# Side-chain changes in a minibinder against a UPF0033 protein

The target was a UPF0033 domain-containing protein from the Terrabacteria group.

Target sequence: MSLFDRFIKPLVDRPDLPHLAASAPTAVATAEPRRYRLDTLGQVCPFPLVEAKQAIAQIDSGDELVIDFDCTQATDSIPNWAASAGHEVTEFNATGDASWTITVKKA

Starting binder sequence: SFRMYMRRMLFYVKEAAEEGPDERREYLELFRMFLREYKGRGVRIDEDALRFVRDFGREHGASDSLVRDMLDVVREVMQ

However plausible they look, all structures and binding effects described here were computed, not measured.

## Step 1: E15Y/Y27Q

The binder changes E15Y in helix 1 and Y27Q in helix 2 were together expected to hurt, relative to the starting design, which served as the parent. The parent's E15 had rested against target H19, while its Y27 lay against target K53 and hydrogen-bonded to target Q54. The variant could not be placed reliably, so its contacts offered no explanation. The parent was kept.

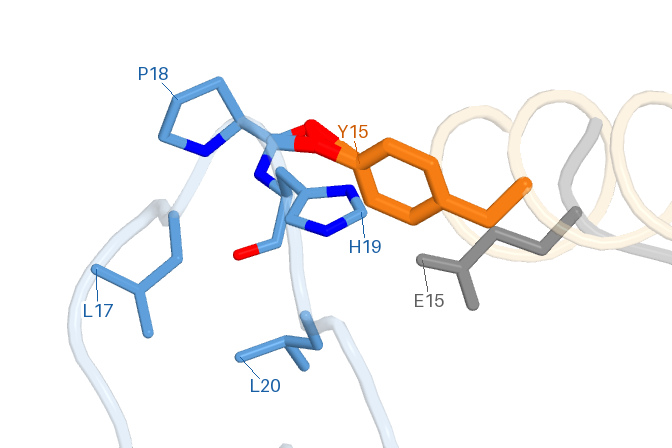
E15Y near target P18 and H19, with the old side chain gray, the new one orange and target residues blue. Only one of the repeated predictions is pictured each time, with dashes for its possible hydrogen bonds; the text follows the consensus of the predictions, so the two can differ.

## Step 2: E15S

With E15S alone, computed binding stayed about level. The short serine gave up the contact with target H19 and found no lasting replacement, suggesting that this contact contributed little. The change was not adopted.

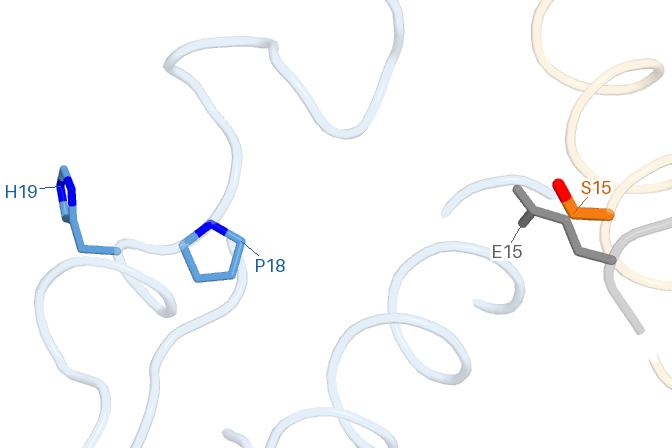
E15S beside target P18 and H19.

## Step 3: M9V/E37D

M9V/E37D was predicted to bind far worse and was dropped. In the parent, M9 on helix 1 touched target F47 and V50, and E37 on helix 2 met target C45 and hydrogen-bonded to target Q73. Both replacements shortened the side chain and may have left these partners out of reach, but no dependable pose emerged, and neither change was tested alone.

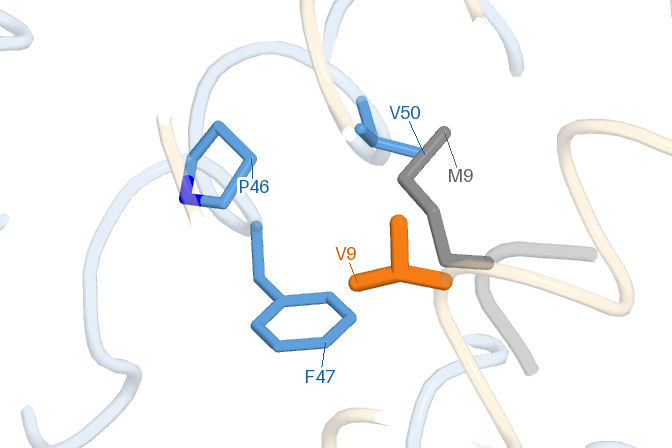
M9V with target P46, F47 and V50.

## Step 4: F11V/Y27Q

The pair F11V/Y27Q underperformed in silico and was discarded. The ring of binder F11, on helix 1, had covered target P15 and P18, and valine offered less surface for that job, although the variant's placement was too uncertain to confirm a loss. Y27Q had now appeared in two setbacks, making it a suspect without isolating it.

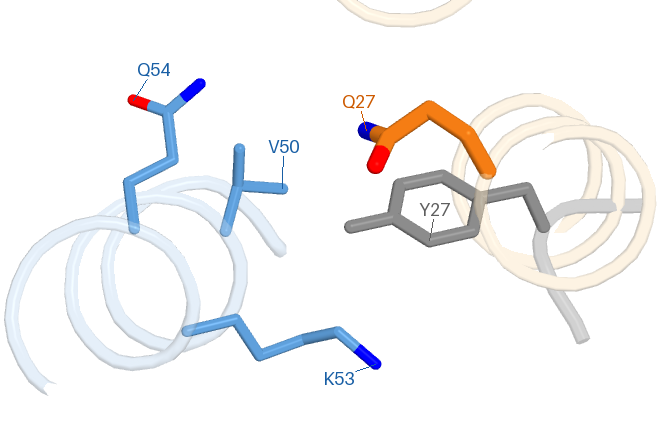
Y27Q with target V50, K53 and Q54.

## Step 5: Y5W/R8W

Y5W/R8W, both on helix 1, was expected neither to help nor to hurt. Binder W5 retained the tyrosine's contacts with target V12, V44 and F47 and added Q43. Binder W8 still touched target F47 and reached V12, but the arginine's salt bridge to target E51 was gone, and binder L30 left target K53. Added aromatic surface may have merely offset those losses. The parent stayed.

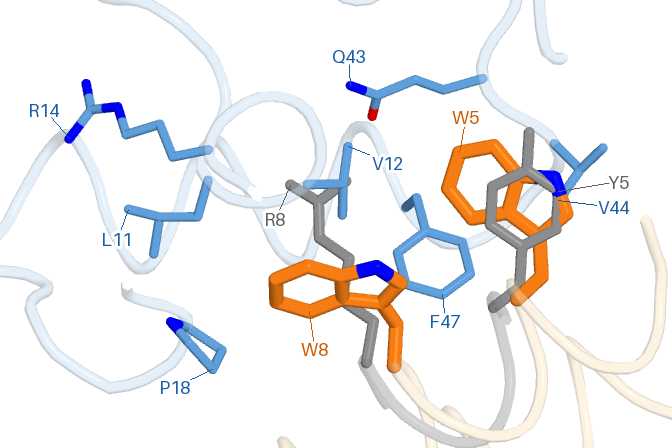
Y5W/R8W among target V12, Q43, V44 and F47.

## Step 6: Y27A

Y27A was predicted to bind about as well as the parent, which was retained. Alanine lost the contacts with target K53 and Q54. The binder also shifted, separating its Y12 from target F47 and E51 and its L30 from target L49. The contacts did not explain why this cost so little, but the result argued against blaming steps 1 and 4 simply on the missing tyrosine.

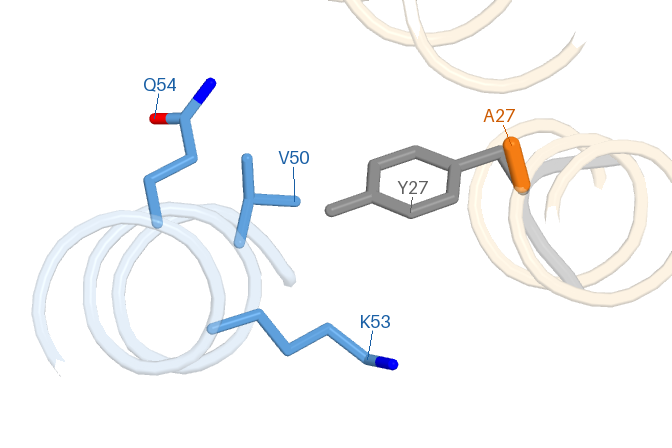
Y27A facing target V50, K53 and Q54.

## Step 7: E15D

Computed binding hardly moved with E15D, and the change was not kept. The shorter acid only grazed target H19, while binder R8 gained a hydrogen bond to the backbone of target V12. Like serine, aspartate suggested that position 15 carried little of the interface.

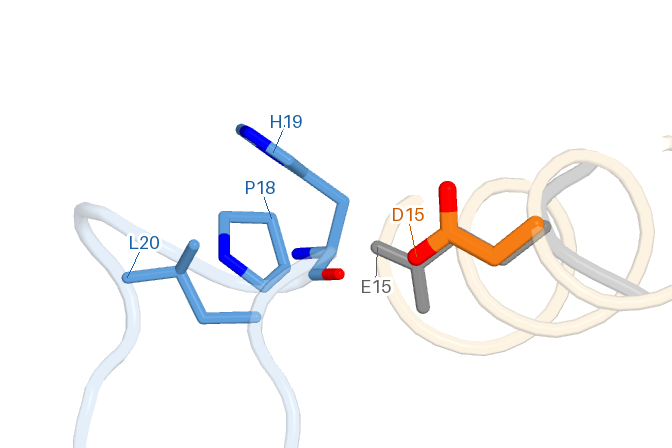
E15D near target P18, H19 and L20.

## Step 8: E26Q

E26Q, on helix 2, roughly matched the parent in silico and did not replace it. A salt bridge to target K53 became a hydrogen bond to the same lysine. A neutral acceptor apparently sufficed, as can happen where water weakens the attraction between charges.

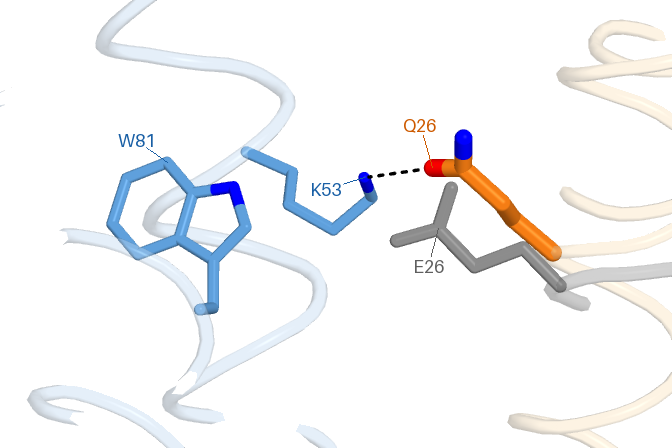
E26Q with target K53 and W81.

## Step 9: E26K/M33I

Computed binding went down sharply with E26K/M33I, so the parent remained. No trustworthy complex was obtained, but the old contacts suggested possible causes. Lysine put a positive charge where the binder had paired with target K53. Isoleucine, branched close to the backbone, may have fitted target P46 less well than the flexible M33 of helix 2.

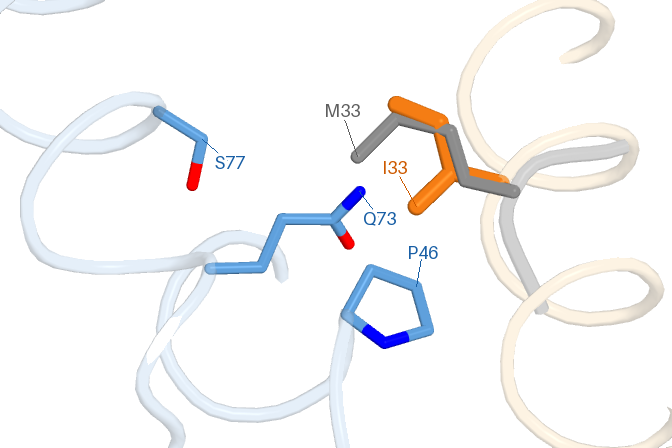
M33I near target P46, Q73 and S77.

## Step 10: M4F/E37N

M4F/E37N was predicted to bind better and became the parent. Binder N37 preserved the contact with target C45 and the hydrogen bond to target Q73, and added a hydrogen bond to the C45 backbone. An amide can both donate and accept hydrogen bonds, which may have suited this exposed loop backbone. As the binder shifted, its Y5 met target Q43, its Y12 settled against target E51, and its L30 left target L49.

Position 4, on helix 1, had no persistent target contact before or after. E37N was therefore the likelier contributor, though it was never tested alone.

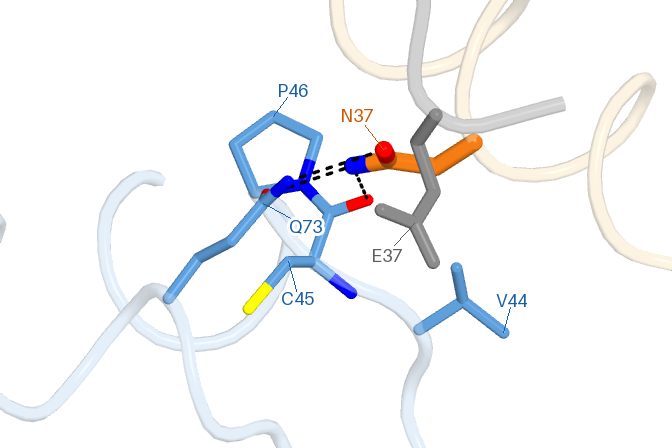
E37N with target V44, C45, P46 and Q73.

## Step 11: M33F/N37Q

Against the new parent, M33F/N37Q underperformed heavily in silico and was rejected. Glutamine kept the amide but lengthened its tether, perhaps spoiling the hydrogen bonds to target C45 and Q73. A rigid phenylalanine might equally have crowded target P46. Without a reliable pose, both remained guesses.

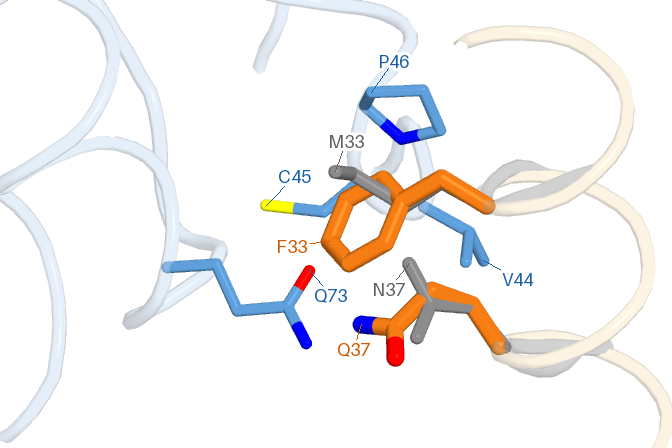
M33F/N37Q laid onto the parent's pose, near target C45, P46 and Q73.

## Step 12: E26Y/N37L

E26Y/N37L was expected to hurt greatly and was set aside. Leucine's side chain could not reproduce the hydrogen bonds from binder N37 to target C45 and Q73, and tyrosine removed the charge that had paired with target K53. Since step 8 had suggested that charge was dispensable, the lost amide or the tyrosine's bulk seemed likelier causes. The variant's placement was unresolved.

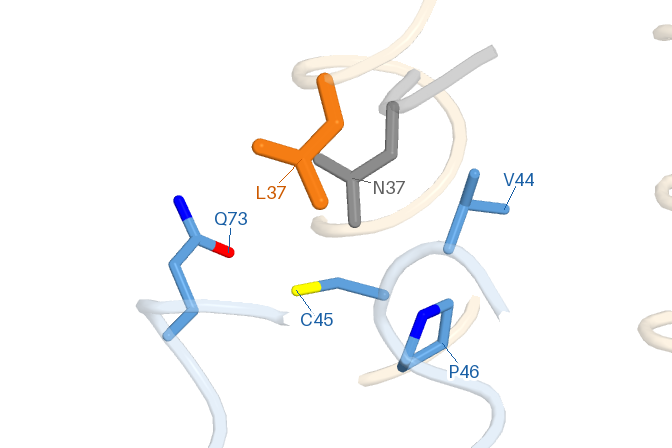
N37L beside target V44, C45, P46 and Q73.

## Step 13: Y38F

Y38F, on helix 2, was predicted to bind worse, so tyrosine stayed. The ring still touched target V44, but the binder moved, and its Y5 and Y12 no longer leaned on target Q43 and E51, respectively. The hydroxyl had shown no hydrogen bond to the target, so its role may have been indirect, perhaps in holding the binder's orientation.

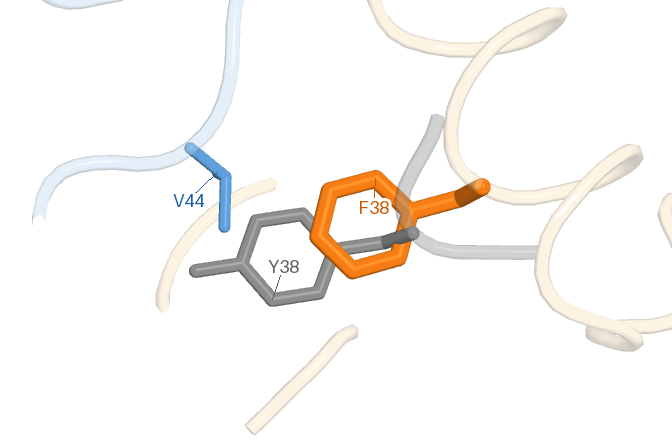
Y38F next to target V44.

## Step 14: F4D/M33W

With F4D/M33W, computed binding went down steeply, and the pair was abandoned. The variant had no credible pose. Binder F4 had lacked a stable target partner, whereas M33 had sat against target P46, where tryptophan may have been too large. Aspartate could also have destabilized helix 1.

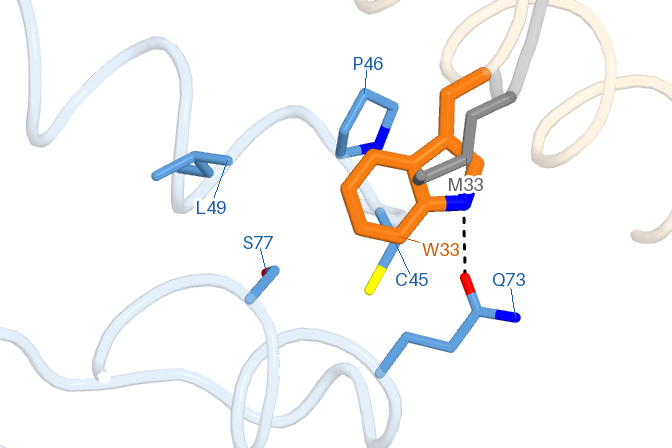
M33W among target C45, P46, L49, Q73 and S77.

## Step 15: Y5E/E26H

Y5E/E26H left computed binding about where it was and was not carried forward. Binder E5 still touched target F47 but not Q43, and H26 only brushed target K53, replacing the salt bridge. In a shifted pose, binder R8 hydrogen-bonded to target Q43, while binder Y27 and M33 reached target V50 and Q73, respectively. Binder M9 lost target V50, and binder Y12 lost target E51. These exchanges may have balanced, and position 5 apparently did not require a ring.

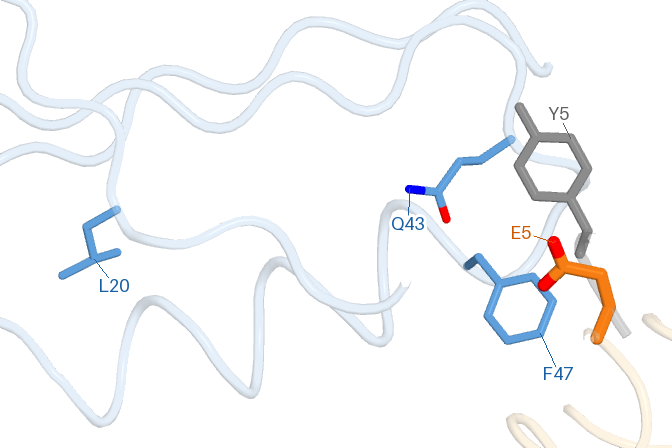
Y5E with target L20, Q43 and F47.

## Step 16: F34L

F34L, on helix 2, outperformed the parent in silico and took its place. Leucine touched target P46 and F47, just as phenylalanine had. The binder shifted, and its N37 no longer pressed against target C45 but kept its hydrogen bonds. The smaller hydrophobic side chain may have nested more comfortably against the target's rings, although the contacts alone did not explain the gain.

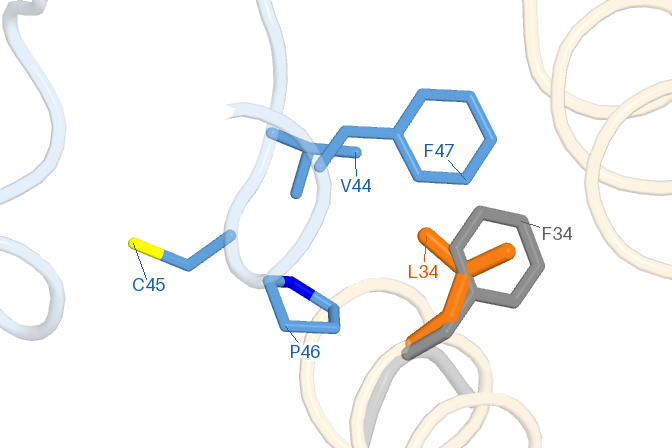
F34L with target V44, C45, P46 and F47.

## Step 17: Y5D/M9F

Computed binding went up by a large margin with Y5D/M9F, and both changes were kept. Binder F9 held methionine's contacts with target F47 and V50 and extended to P46. Binder D5 retained target F47 but released Q43, which now hydrogen-bonded to binder R8. Binder Y27 also gained target V50, and binder L30 regained target L49.

A broad aromatic ring plausibly covered this hydrophobic patch better than methionine. Yet the R8 hydrogen bond had also appeared with Y5E/E26H, so a smaller, acidic residue at position 5 may have contributed. Neither change could take sole credit.

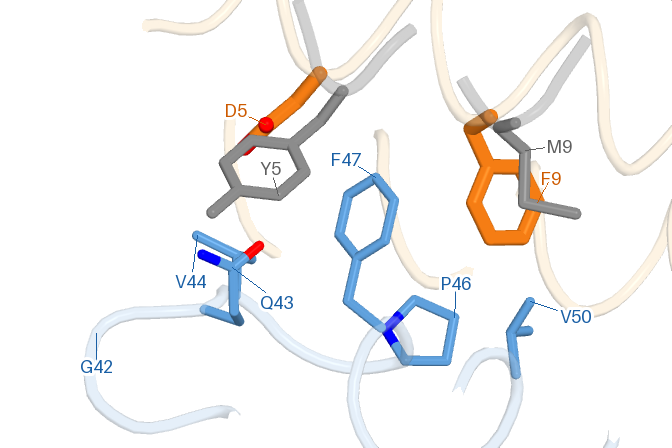
Y5D/M9F among target Q43, V44, P46, F47 and V50.

## The resulting design: M4F/Y5D/M9F/F34L/E37N

The best design came from step 17 and included the changes from steps 10 and 16. It was predicted to bind far better than the start, with a confidently modelled interface.

Final binder sequence: SFRFDMRRFLFYVKEAAEEGPDERREYLELFRMLLRNYKGRGVRIDEDALRFVRDFGREHGASDSLVRDMLDVVREVMQ

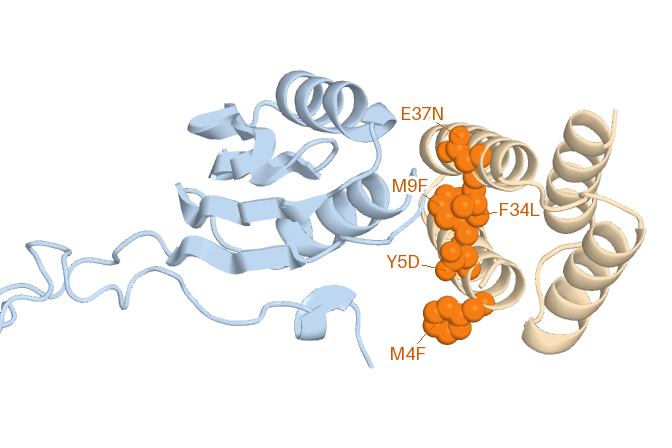
The whole final complex, with the target pale blue, the binder pale orange and side chains that differ from the start as orange spheres.

## What this target wanted from a binder

The predictions favored hydrophobic cover over target V44, P46, F47, L49 and V50, supplied by binder F9 and Y12 on helix 1 and L30, M33, L34 and Y38 on helix 2. Fit seemed to matter more than bulk: the best design had an aromatic ring at position 9 but leucine in place of one at 34. Binder Y12 and L30 were never varied, so their preferences remained unknown.

Around that patch, the favored design used a short amide at binder position 37 to hydrogen-bond with target Q73 and the C45 backbone. Binder R8 engaged target Q43, F47 and E51, despite lying near the like charge of target R6. Glutamate or glutamine at binder position 26 suited target K53, while positions 5 and 15 accepted several side chains.

The predictions disfavored removing the hydroxyl of binder Y38. They also disfavored every variant that replaced M33, put aspartate, glutamine or leucine at 37, or carried M9V, E26K, E26Y or Y27Q. Those changes were all tested in pairs, so each was a reason for caution rather than an established cause.